Designing an antibody Fv against arsenate reductase

The surface that the binder covered on arsenate reductase (glutaredoxin), from Gammaproteobacteria, brought together the end of a helix with the loop that follows it, a turn between strands, and the C-terminal helix. It mixed acidic and basic side chains with small hydrophobic patches. All the structures and binding effects that follow were predicted by computation, and none was measured.

Target sequence: MKIYFNPNCSKCRHAVAQLDENGTEYEVVRYLEDPISPAEVSDLIDMLADPLEDLVRKDQHFRDLGLVASDYLTKEAVVSLLSTHPKLMQRPIIVRDGVAAIARTPEKVEELAS

Starting Fv: VH: QVQLQESGGGLVNLGGSMTLSCVASGFKSFTSAMSWVRQTPEKTLELVAAIKNNEGETYYPDTLKGRVTISRDNAKKTLYLQMSSLNFEDTALYYCARPLVFPLPFAYWGQGTTVTVSS VL: DIELTQSPPSLPVSLGDQVSISCRSSQSVLRDEGSSFLHWYLQKPGQSPKLVIYKVKNRFSGVPDRFSGSGSGTDFTLKISRVAAEDLGLYFCSQTVQYPWTFGSGTKLEIK

Residues were numbered sequentially along each chain, without a standard antibody scheme. Each design was made from, and compared with, the best one found up to that point, called the parent sequence.

1. The first design examined light-chain E33→P, and predicted binding was enhanced by it. In CDR-L1, the glutamate had only grazed target L73, and the proline did the same, while heavy-chain P103 lost its contact with target A49. These contacts did not explain the gain. Proline may have steadied the loop, or it may have helped to remove a negative charge near an acidic stretch of the target. This design became the parent sequence.

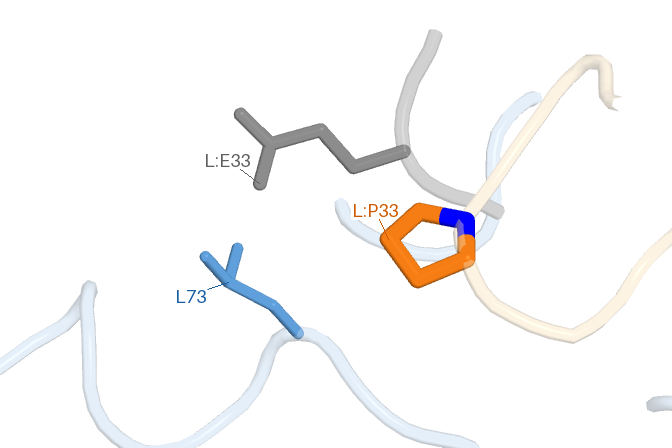
Light-chain E33→P beside target L73, with the old side chain in gray, the new one in orange and target residues in blue. The close-ups each come from a single predicted structure, whose polar contacts are dashed; the text follows the consensus of the predictions, so the two can differ.

2. The predicted effect of heavy-chain N54→S on binding was neutral. The asparagine, in CDR-H2, had no lasting contact with the target, and the serine only brushed target E107. Exchanging small polar residues at the rim apparently mattered little, and the parent sequence was kept.

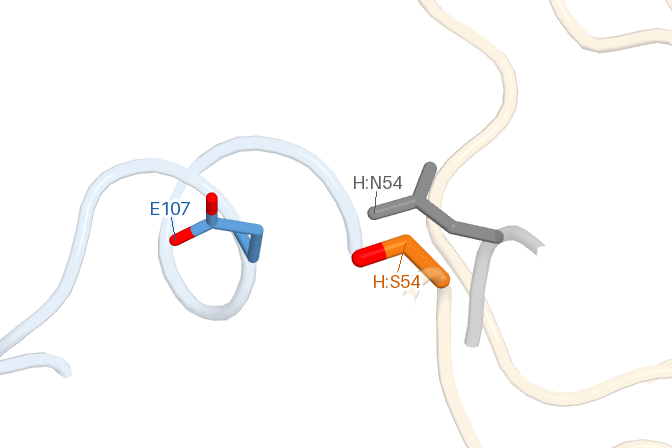
Heavy-chain N54→S and target E107.

3. When light-chain F37→V was applied, computed binding stayed about flat. The CDR-L1 ring had lightly touched target L48 and A49, which the shorter valine did not reach. Heavy-chain V101 traded target A49 for A101, and light-chain R31 gained a hydrogen bond to the backbone of target D50. The ring seemed to have contributed little, or these shifts made up for it. The substitution was not retained.

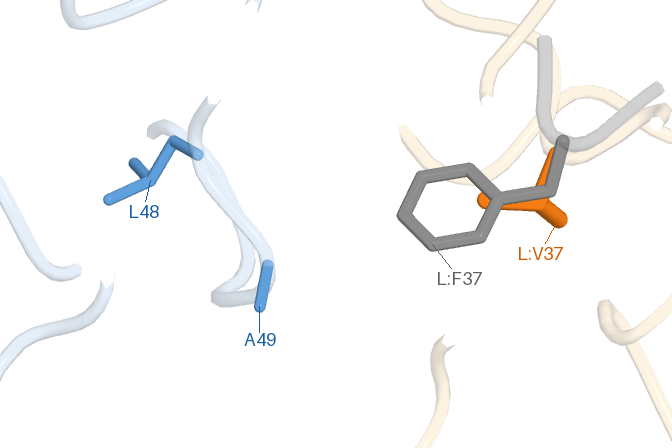
Light-chain F37→V with target L48 and A49.

4. For light-chain D32→L, the computation gave much weaker binding. The CDR-L1 aspartate had rested against target P51 and L52 and hydrogen-bonded to the L52 backbone. A leucine side chain cannot make that bond, but the variant could not be placed reliably on the target, so the cause remained uncertain. Its branched shape may have suited this loop poorly. The parent sequence stood.

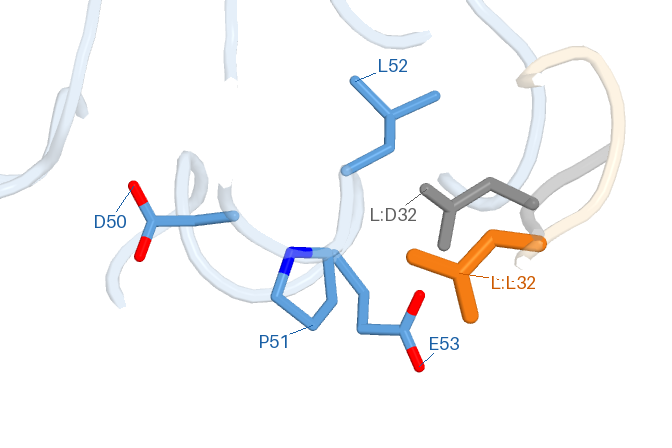
Light-chain D32→L with target D50, P51, L52 and E53.

5. Once heavy-chain F102→I was introduced, binding was predicted to weaken. The phenylalanine, in CDR-H3, had hydrogen-bonded through its backbone to target E111. Isoleucine kept only a glancing contact there, and neighboring heavy-chain V101 came away from target A49. Since the lost bond belonged to the main chain, the ring may have served indirectly, by supporting the shape of the loop. The design was set aside.

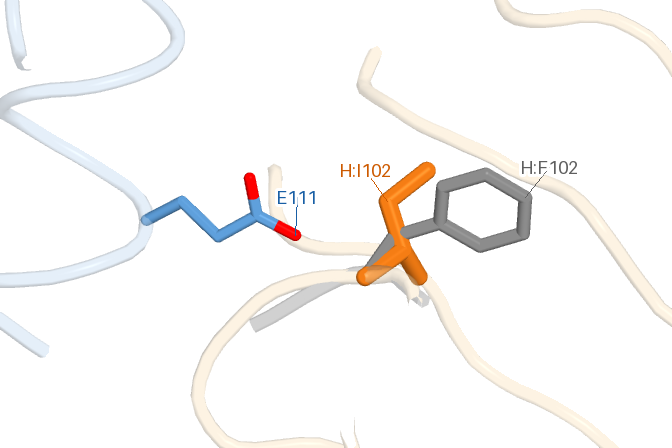
Heavy-chain F102→I and target E111.

6. Light-chain F60→V was expected to leave binding essentially unchanged. In this parent sequence the CDR-L2 phenylalanine just skimmed target D97. Valine made no persistent contact, and heavy-chain L104 lost its packing against target V99. With the ring so lightly engaged, there was presumably little to lose by shortening it. The phenylalanine stayed.

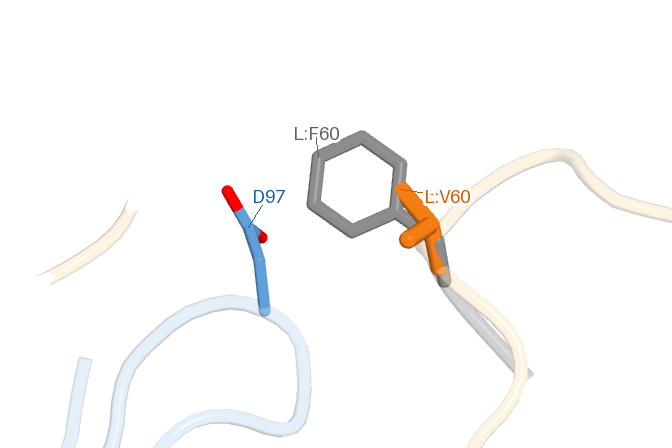
Light-chain F60→V and target D97.

7. Next came light-chain K55→F, and predicted binding was greatly diminished by it. This CDR-L2 lysine had donated hydrogen bonds to the backbone of target I45, D46 and L48, where a helix gives way to a loop. The exposed carbonyls at the end of a helix make a good site for an ammonium group, and a phenyl ring can offer them neither a donor nor a charge. That probably explained why no dependable bound structure emerged. Lysine was kept.

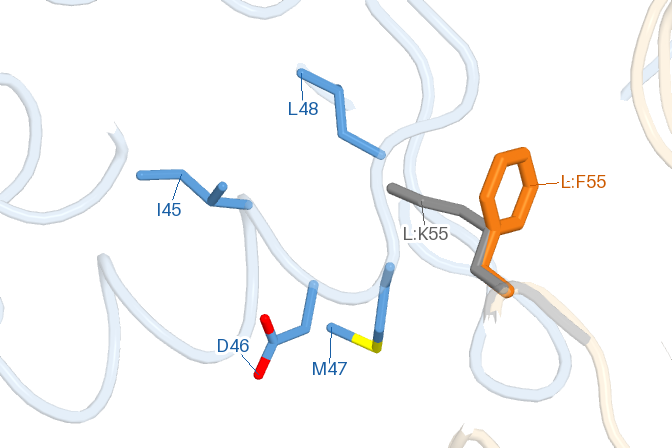
Light-chain K55→F, laid onto the earlier design's pose, with target I45, D46, M47 and L48.

8. The modelled effect of heavy-chain S32→T was neutral. The CDR-H1 serine had been in marginal contact with target E111, and threonine, with its extra methyl group, settled more closely against it. Heavy-chain Y108 also gained a hydrogen bond to the backbone of target S114. The added contacts brought no clear predicted benefit, and the parent sequence did not change.

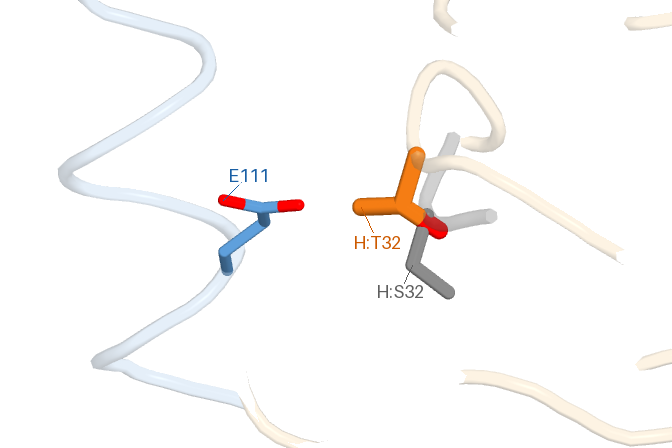
Heavy-chain S32→T and target E111.

9. With heavy-chain L100→R applied, predicted binding went up sharply. The CDR-H3 leucine had simply leaned on target V99. Arginine preserved that contact, lay along target R96 and D97, formed a salt bridge with D97, and hydrogen-bonded to the backbone of target E111, L112 and S114. Nearby, heavy-chain V101 shifted from target A49 to A101, heavy-chain P103 regained A49, and light-chain Y54 met target M47. The long side chain and its guanidinium group appeared to tie the turn to the C-terminal helix, outweighing the like charge of target R96. This became the new parent sequence.

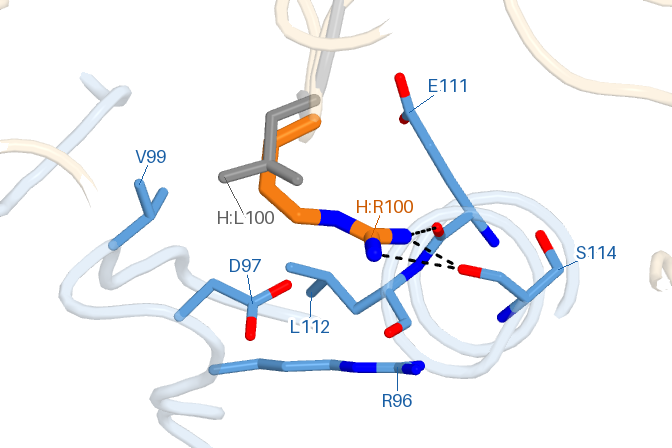
Heavy-chain L100→R with target R96, D97, V99, E111, L112 and S114.

10. Weaker binding was computed for heavy-chain R100→K. Lysine kept the packing, the salt bridge with target D97 and the backbone bond to target S114, but lost the bonds to target E111 and L112. Hydrogen bonds from heavy-chain S29 to target E110 and from heavy-chain R98 to target S114 also went, although heavy-chain S32 and Y108 gained contacts. Positive charge was evidently only part of the story, and arginine's broad fan of donors probably supplied the rest. Arginine remained.

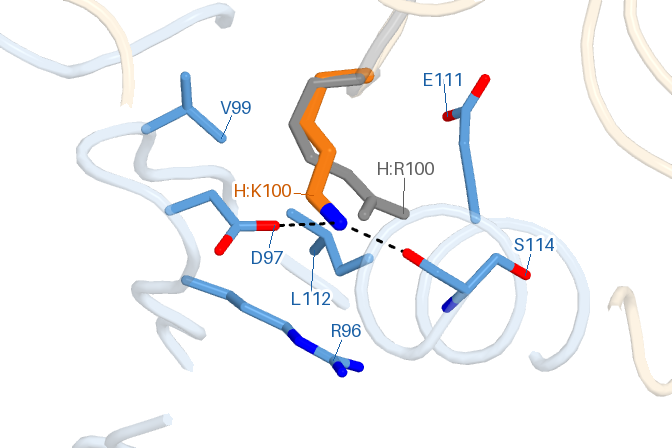
Heavy-chain R100→K with target R96, D97, V99, E111, L112 and S114.

11. When heavy-chain F102→R was introduced, modelled binding weakened greatly. The backbone hydrogen bond to target E111 survived. Heavy-chain S32 even gained packing against E111, and light-chain R31 reached target A49 and P51, so the contacts did not account for the loss. Together with the isoleucine result, this suggested a structural role for the aromatic ring in CDR-H3. The substitution was dropped.

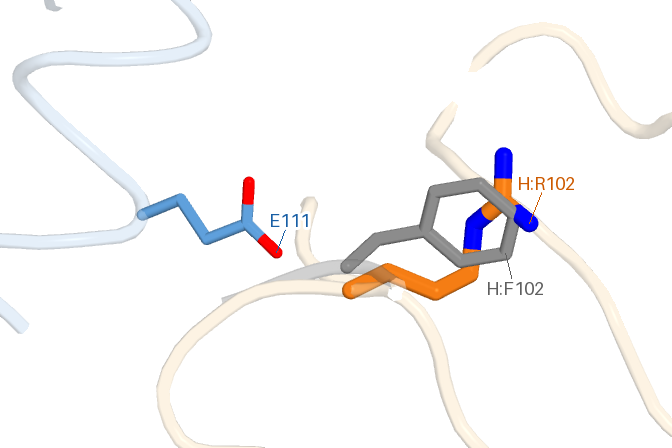
Heavy-chain F102→R and target E111.

12. Light-chain K55→F, tried again in the parent sequence that now carried heavy-chain R100, was predicted to weaken binding severely. The lysine had still been bonded to the backbone of target I45, D46 and L48, and without it the complex again could not be modelled with confidence. The arginine elsewhere apparently could not replace this anchor, and the lysine stayed.

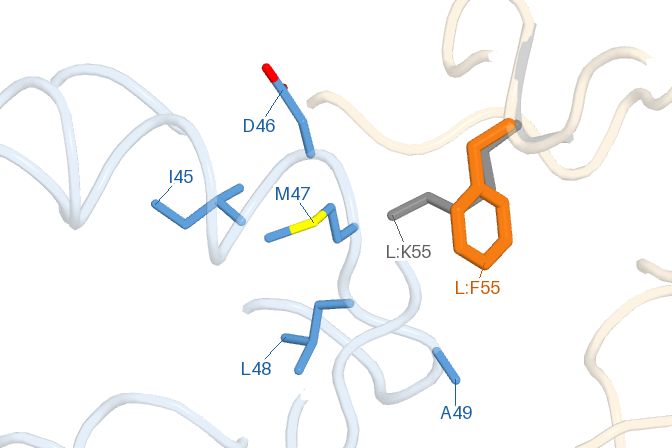
Light-chain K55→F, superimposed on the earlier design's pose, with target I45, D46, M47, L48 and A49.

13. This design examined heavy-chain E55→D together with light-chain D32→F/S61→G, and predicted binding was enhanced. Heavy-chain position 55, in CDR-H2, had no steady contact before or after. Light-chain F32 gave up the aspartate's hydrogen bond to the backbone of target L52 and lay against target D50 and P51. That bond was thus dispensable here, and a flat ring may have fitted where leucine had not. Light-chain S61 had rested against target D97, whereas glycine made a backbone-to-backbone hydrogen bond with it. Light-chain F60 now also reached target V99, while heavy-chain P103 left target A49. No single substitution could be credited, and all three entered the parent sequence.

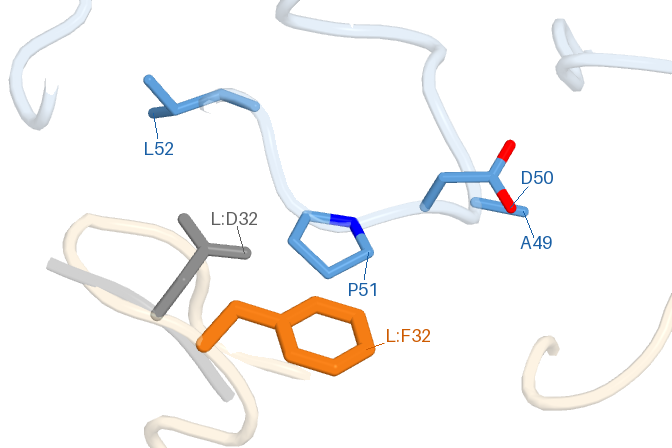
Light-chain D32→F with target A49, D50, P51 and L52.

14. The predicted effect of light-chain F60→V in this new background was strongly detrimental. The ring had been seated against target D97 and V99, and valine held neither. Target E110 lost its hydrogen bond from heavy-chain S29, and target E111 lost its bonds with heavy-chain R100 and F102, though heavy-chain S32 moved against it. A substitution that had been neutral in design 6 was now costly, probably because the ring had since become a support for the wider interface. The parent sequence was kept.

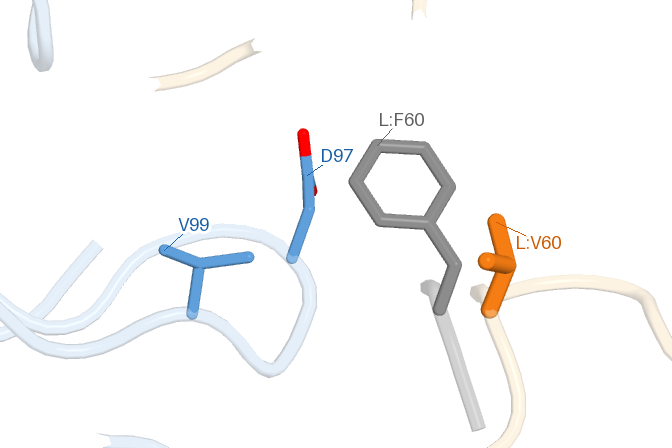
Light-chain F60→V with target D97 and V99.

The best design overall was design 13, which carried heavy-chain E55→D/L100→R and light-chain D32→F/E33→P/S61→G. It was predicted to bind far better than the starting Fv, and its interface was modelled with confidence.

Final Fv: VH: QVQLQESGGGLVNLGGSMTLSCVASGFKSFTSAMSWVRQTPEKTLELVAAIKNNDGETYYPDTLKGRVTISRDNAKKTLYLQMSSLNFEDTALYYCARPRVFPLPFAYWGQGTTVTVSS VL: DIELTQSPPSLPVSLGDQVSISCRSSQSVLRFPGSSFLHWYLQKPGQSPKLVIYKVKNRFGGVPDRFSGSGSGTDFTLKISRVAAEDLGLYFCSQTVQYPWTFGSGTKLEIK

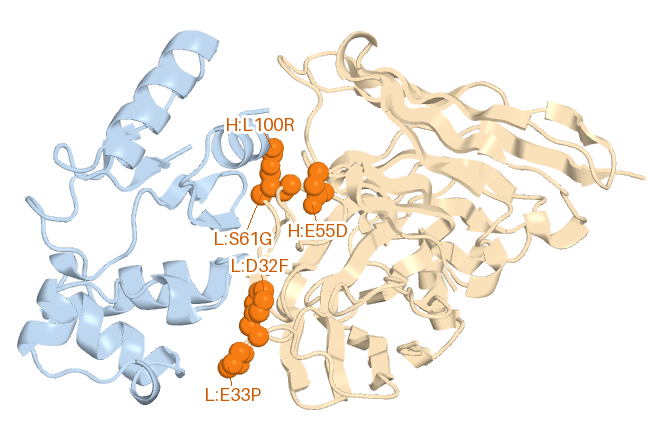
The whole final complex, with the target in pale blue, the binder in pale orange and the side chains that differ from the start as orange spheres.

So what did this target want from a binder? Above all, the predictions favored positively charged donors aimed at its exposed backbone. Arginine at heavy-chain 100 linked target D97 to E111, L112 and S114, and lysine at light-chain 55 capped the helix end at target I45, D46 and L48. They also favored phenylalanine at heavy-chain 102, and at light-chain 60 once it lay against target D97 and V99. Proline was preferred to glutamate at light-chain 33, while light-chain F32 and G61 were supported only as part of a combination.

Other contacts persisted without being tested by substitution. Heavy-chain V101 and L104 and light-chain Y54 covered the hydrophobic patches, light-chain K57 and N58 held target D46, and heavy-chain S29 and R98 bonded to the C-terminal end. Modest changes at heavy-chain 32 and 54 and light-chain 37 made little predicted difference. The predictions argued against leucine or lysine at heavy-chain 100, isoleucine or arginine at heavy-chain 102, phenylalanine at light-chain 55, leucine at light-chain 32, and shortening light-chain F60 after its ring had engaged the target.